# Shaping a nanobody against a Candolleomyces lectin domain

A phenylalanine on a surface loop is the landmark of this binding site. It belongs to our target, a ricin B lectin domain-containing protein from Candolleomyces, and the binder is a nanobody of 113 residues. Every structure and outcome here is a computed prediction, and none comes from an experiment.

Target: MALVVGKKIITNVQHFNRVADLEGSAVNAPIIGFKRHGQANQIFNFEPTENTQVKISIRVGNQDVYVASVDPSAGAPLRGVDGGVFSLYTVHQRPGEVFKISIESGGRDLFWTLENDAEKTRVTLQPENGGANQLWAPEAV

Starting nanobody: EVQLVESGGGVVQPGGSLRLSCVASRIDISFYIMAWYRQTPGNQRDWLATIIRTGFTAYADSVKGRFTVSRDNAKNTVYLQMNSLRPEDTALYYCRDDRDDYWGQGTLVTVSS

In silico complex, binder last:
Amino acid sequence: MALVVGKKIITNVQHFNRVADLEGSAVNAPIIGFKRHGQANQIFNFEPTENTQVKISIRVGNQDVYVASVDPSAGAPLRGVDGGVFSLYTVHQRPGEVFKISIESGGRDLFWTLENDAEKTRVTLQPENGGANQLWAPEAV
Amino acid sequence: EVQLVESGGGVVQPGGSLRLSCVASRIDISFYIMAWYRQTPGNQRDWLATIIRTGFTAYADSVKGRFTVSRDNAKNTVYLQMNSLRPEDTALYYCRDDRDDYWGQGTLVTVSS
Repeated sequence: MALVVGKKIITNVQHFNRVADLEGSAVNAPIIGFKRHGQANQIFNFEPTENTQVKISIRVGNQDVYVASVDPSAGAPLRGVDGGVFSLYTVHQRPGEVFKISIESGGRDLFWTLENDAEKTRVTLQPENGGANQLWAPEAV
Repeated sequence: EVQLVESGGGVVQPGGSLRLSCVASRIDISFYIMAWYRQTPGNQRDWLATIIRTGFTAYADSVKGRFTVSRDNAKNTVYLQMNSLRPEDTALYYCRDDRDDYWGQGTLVTVSS
């Protein structure tokens, strides 16, 4: 099964003027939708693991933080955390080089979702909705 | 500066078809994700369709199956083919790229019986 691997800027397909962004390049900050500028806090490194899942990291200064949701639920934000904490995500590659990103919680999958195009809208975990606001288009860096 | 010029709007009967064009200048659209929006008076602009660099397309439910977005990178142009038009499709239509905070003047589509 093919995986999205390596450093990417990822653009929301519905809210196409927004990329995933670690707010303020700050540890423990939420992941938001933001205008693309291509700096390190918009570069998400997809690191494969043994079970076809990935860890996702962002460079902050001299360290990497990982995207985590410790107790994921519908509506929960994603955060870039330090201290070796991470979550495992499943990347669902679709035809046309787009993908969805999920985490399992309580026997169901929750997907990285951007609900609107307002600047700094948080990326949240939501049940699958079949919409393009859960599709992400990668740009290799 | 970047300009996106929409054209191809007009008056059409319900069930009719139109093809809109969006010609870009000062950017090479082959490096951009492009999208179409529409707006009725007093309302926010509504997303209709996105086309990514590889040609993958996505549509709002209200237009899926009736509208088709395409691109011709050699002509620096994005198209919106609109079929089975309905009165509720009457709006000002805009294209956008994913990196510039720019709205053109749009092109008016009127669907009336």

Numbering runs sequentially along each chain and follows no antibody scheme. That phenylalanine is target F16, and around it sit binder I33 and A35 of CDR1, framework Y37, and R96 and D98 of CDR3. CDR2 covers a neighboring patch that includes target V13, G96, V98, L135 and A137. Each design mutates the incumbent, meaning the best design so far, and is compared with it.

## Design 1: F31D

F31D is predicted to roughly match the incumbent. Position 31 lies in CDR1, and neither phenylalanine nor aspartate keeps a steady contact with the target there. Trading a large aromatic ring for a small acid is drastic chemistry, but it apparently matters little away from the interface. F31 stays.

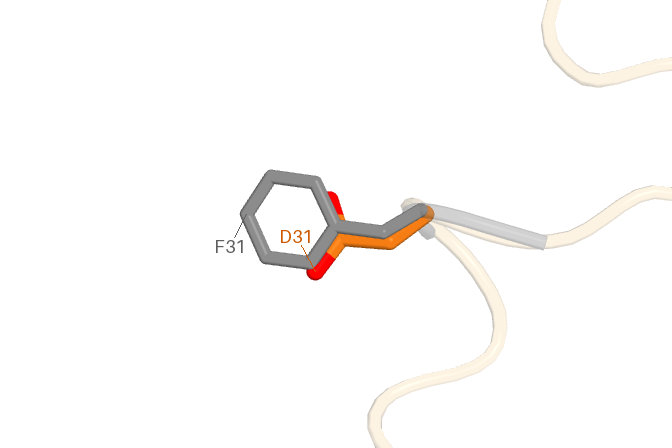
F31D, with the old side chain in gray and the new in orange; target residues, blue in these close-ups, are too distant to appear here. The close-ups each come from a single predicted structure, whose polar contacts are dashed; a bond that most other predictions lack is treated as absent in the text.

## Design 2: F56L

F56L appears highly detrimental to predicted binding. In the incumbent, this CDR2 ring rests against target G96, V98 and L135. The leucine variant yields no reliable model of the complex, so its contacts are unknown. Leucine is also hydrophobic, which suggests that the patch needs the reach or flat face of a ring. We keep F56.

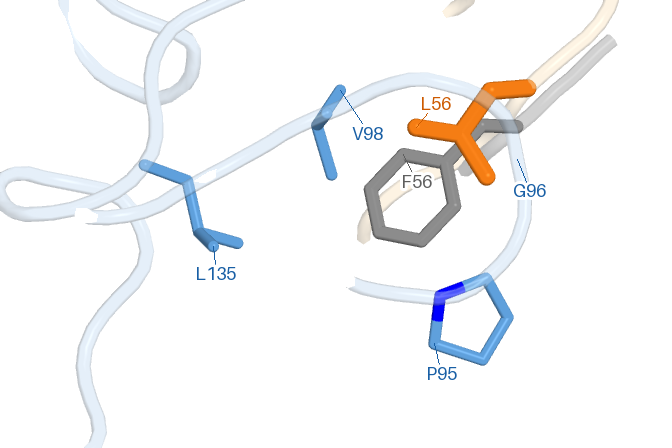
F56L beside target P95, G96, V98 and L135.

## Design 3: R99Y

The takeaway for R99Y is that predicted binding deteriorates sharply. R99, in CDR3, forms a salt bridge with target E139 while lying against the like-charged target R36. Tyrosine removes that repulsion but cannot form the salt bridge, and the variant has no dependable placement on the target. The lost charge or the rigid ring may be responsible. R99 is retained.

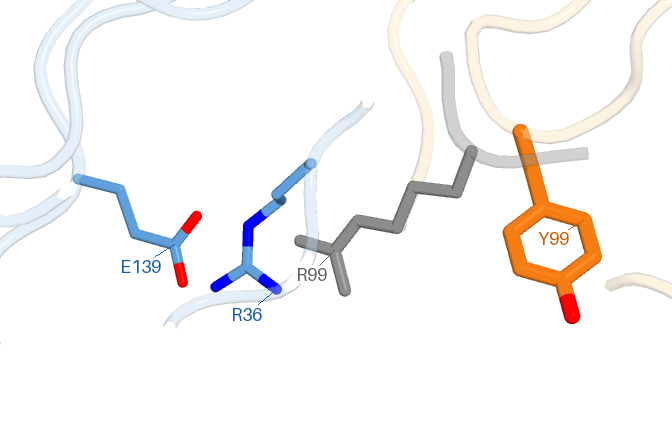
R99Y with target R36 and E139.

## Design 4: F56Y

Against the incumbent, F56Y is predicted to leave binding essentially unchanged. Tyrosine covers target G96, V98 and L135 just as phenylalanine does, and its hydroxyl brings no evident benefit. Taken with the leucine result, this points to the aromatic ring as the useful feature. F56 remains.

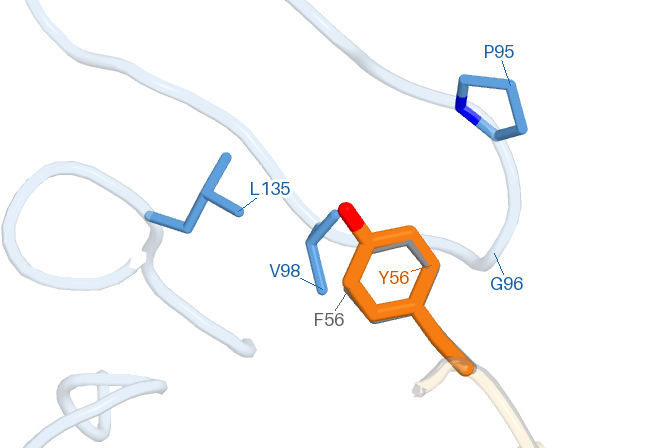
F56Y against target P95, G96, V98 and L135.

## Design 5: D98P

Under D98P, predicted affinity moves strongly upward. Both aspartate and proline at this CDR3 position lean on target F16, but the contacts nearby change. Binder D100 gains a salt bridge with target R18 and a contact with target K35, while binder R99 leaves the like-charged target R36.

Proline restricts the backbone and offers F16 a nonpolar ring, so it may settle the loop in an arrangement with better-matched charges. This design becomes the incumbent.

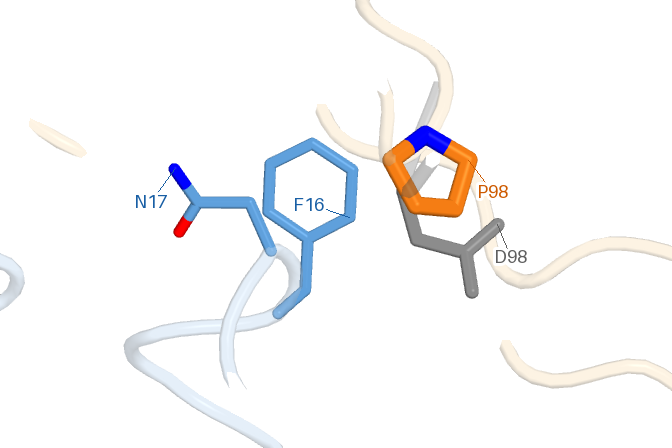
D98P next to target F16 and N17.

## Design 6: P98K

For P98K, the predicted result is a heavy loss relative to the incumbent. The compact proline against target F16 gives way to a long, flexible cation, and no trustworthy complex emerges. Lysine may be too long for the space, or unwelcome near target R18, K35 and R36. P98 stays.

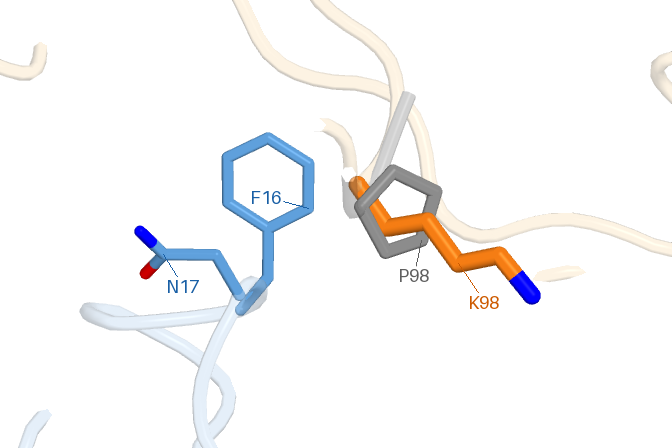
P98K near target F16 and N17.

## Design 7: I52T

I52T is predicted to outperform the incumbent by a wide margin. Isoleucine at this CDR2 position presses on target A137, whereas threonine only grazes A137 and V98. Binder T54 also loses its packing with target E97, and binder F56 with target G96.

These contacts do not explain the gain. One possibility is that a smaller, more polar side chain that keeps the beta branch lets CDR2 sit more comfortably. T52 joins P98 in the incumbent.

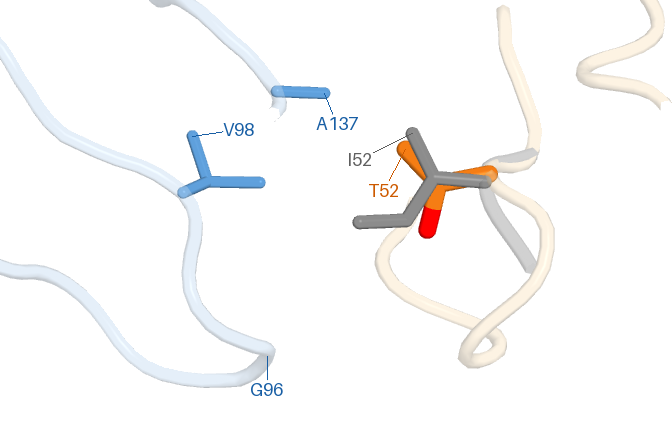
I52T among target G96, V98 and A137.

## Design 8: D100H

D100H appears severely detrimental to predicted binding. The CDR3 aspartate forms a salt bridge with target R18, although it also lies near the like-charged target E119. Histidine is bulkier and mostly neutral, and the variant cannot be placed with confidence. The pairing with R18 is probably worth more than relief from E119. D100 is kept.

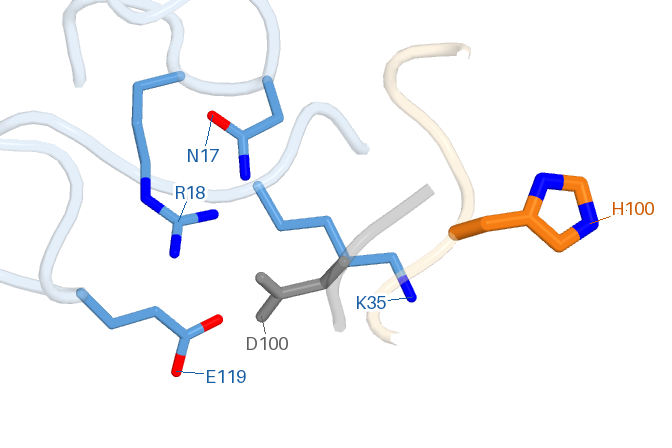
D100H, laid onto the earlier design's pose, with target N17, R18, K35 and E119.

## Design 9: I33V

With I33V, predicted binding deteriorates greatly. Isoleucine in CDR1 spans target T11 and F16. Valine, one carbon shorter, holds on to F16 but no longer reaches T11. Binder F56 regains contact with target G96, evidently without compensating. Even a conservative mutation can be costly, here most likely because it leaves a gap in the packing. I33 stays.

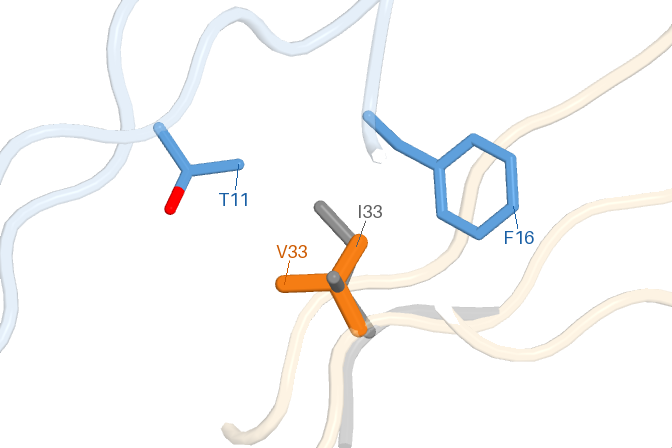
I33V with target T11 and F16.

## Design 10: D97L

Against the incumbent, D97L is predicted to make a much poorer binder. D97, in CDR3, only brushes target F16, and the leucine variant has no reliable binding geometry. So light a contact does not account for the loss. The aspartate may help shape its own loop, or leucine may crowd the space around F16. We keep D97.

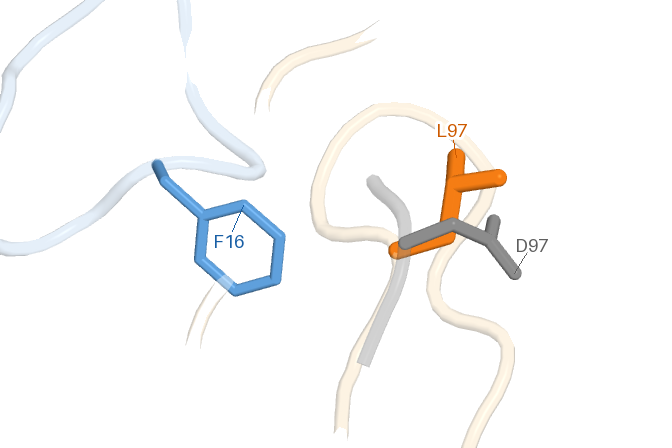
D97L, superposed on the earlier design's pose, beside target F16.

## Design 11: A35G

Under A35G, predicted affinity moves upward. The alanine methyl in CDR1 sits against target F16, which glycine scarcely reaches. However, binder T50 now packs against F16. Removing the methyl plausibly lets the target's ring settle further into the surrounding side chains. G35 is carried forward with T52 and P98.

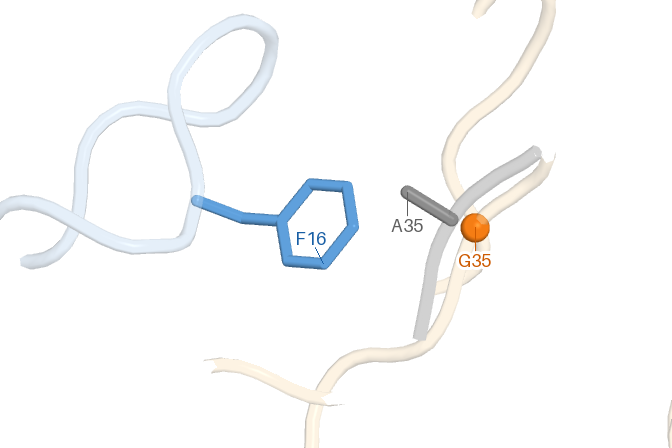
A35G beside target F16.

## Design 12: A58I

For A58I, the prediction is a large loss relative to the incumbent. Alanine in CDR2 lightly touches target V13 and A132, while isoleucine packs firmly on V13 and L135. Its neighbors shift, however. Binder F56 loses target L135 and picks up P95, and binder T54 loses its hydrogen bond to the backbone of target G96.

The added bulk seems to displace CDR2, so a new hydrophobic contact has to be weighed against what it disturbs. A58 remains.

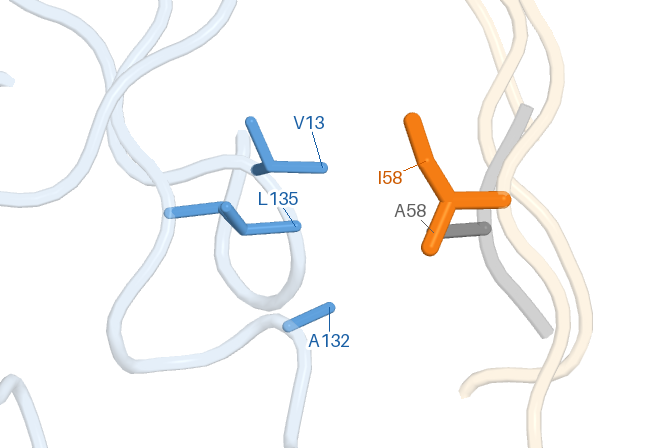
A58I among target V13, A132 and L135.

## Design 13: T52Q

T52Q is predicted to underperform the incumbent badly. Glutamine skims target V98 and A137, as threonine does, and also V13, while binder F56 gains a contact with target P95. The longer amide finds no hydrogen-bond partner on this nonpolar patch. Since threonine beats both isoleucine and glutamine, small size is a likelier explanation than polarity alone. T52 stays.

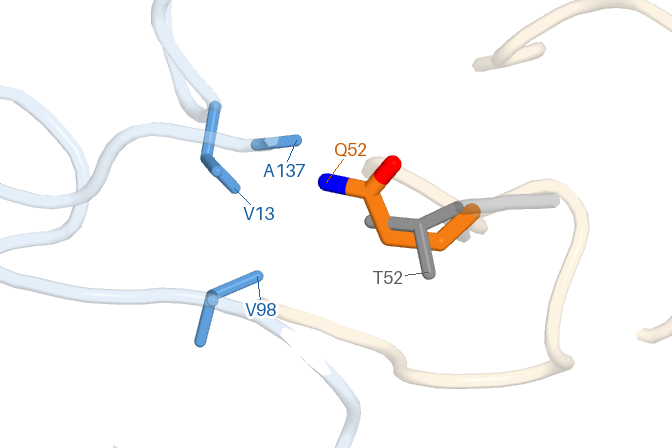
T52Q with target V13, V98 and A137.

## Design 14: P98D

P98D appears largely inconsequential for predicted binding. The restored aspartate still lies against target F16. Binder D100 loses its salt bridge with target R18, binder R99 returns to target R36, and framework W47 gains a contact with F16.

This undoes the mutation that helps so much in design 5, but T52 and G35 are now present. They may make proline less necessary, with the W47 contact perhaps offsetting the lost salt bridge. The value of a mutation depends on its background. The incumbent keeps P98.

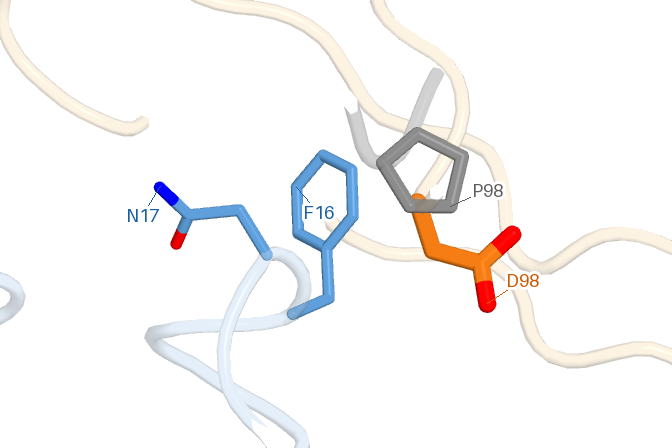
P98D next to target F16 and N17.

## Design 15: T54M

With T54M, predicted binding holds about steady. In the current incumbent, this CDR2 threonine hydrogen bonds to the backbone of target G96 and again rests on target E97. Methionine makes only glancing contact with either. That hydrogen bond therefore seems dispensable, and its loss alone probably does not explain design 12. T54 is retained.

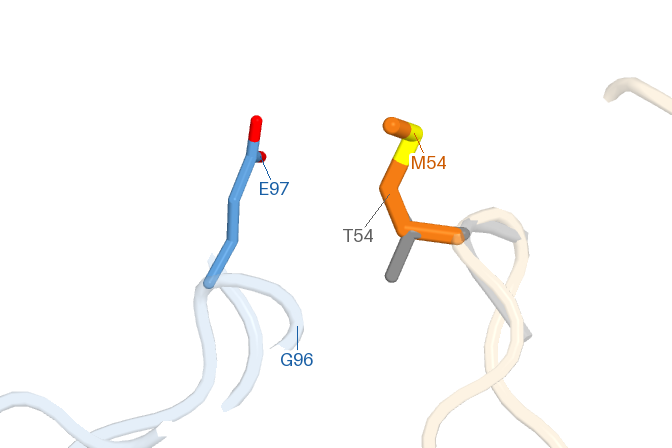
T54M near target G96 and E97.

## What this target wants from a binder

The best design overall is design 11, which carries A35G/I52T/D98P. It is predicted to bind far better than the starting nanobody, and its interface is modelled with confidence.

Final nanobody: EVQLVESGGGVVQPGGSLRLSCVASRIDISFYIMGWYRQTPGNQRDWLATITRTGFTAYADSVKGRFTVSRDNAKNTVYLQMNSLRPEDTALYYCRDPRDDYWGQGTLVTVSS

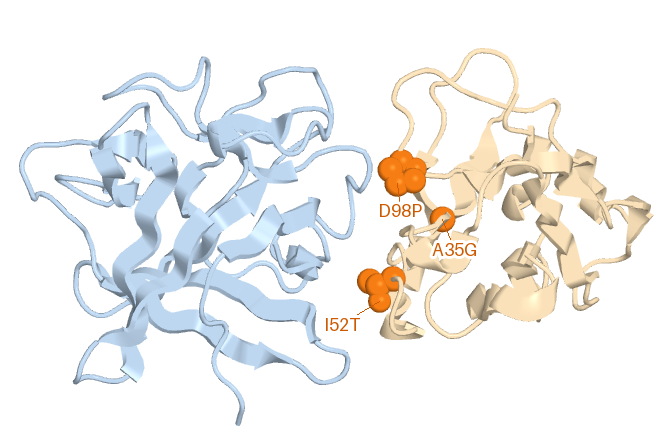
The whole final complex, with the target in pale blue, the binder in pale orange and the side chains of A35G/I52T/D98P as orange spheres.

The predictions favor a close-fitting cradle for target F16, built from binder I33, Y37, T50, R96 and P98. Position 33 needs the reach of isoleucine to contact target T11 as well, while position 35 does better as glycine. Position 98 favors proline, although aspartate does about as well once G35 and T52 are present.

In CDR2, they favor an aromatic ring at 56 over target V98 and L135, with small residues nearby: threonine at 52 and alanine at 58. Binder T50 and R53 hydrogen bond to the backbone of target V13 and P138, respectively, and framework W47 rests on target Q14 and A132, though none of these binder positions is tested by mutation. In CDR3, the predictions favor an acid at 100, which pairs with target R18 and hydrogen bonds to N17, along with keeping D97 and R99. Positions 31 and 54 tolerate the substitutions tried.

The changes to avoid, on these predictions, are shortening 33, removing the ring at 56 and enlarging 52 or 58, as well as placing leucine at 97, lysine at 98, tyrosine at 99 or histidine at 100.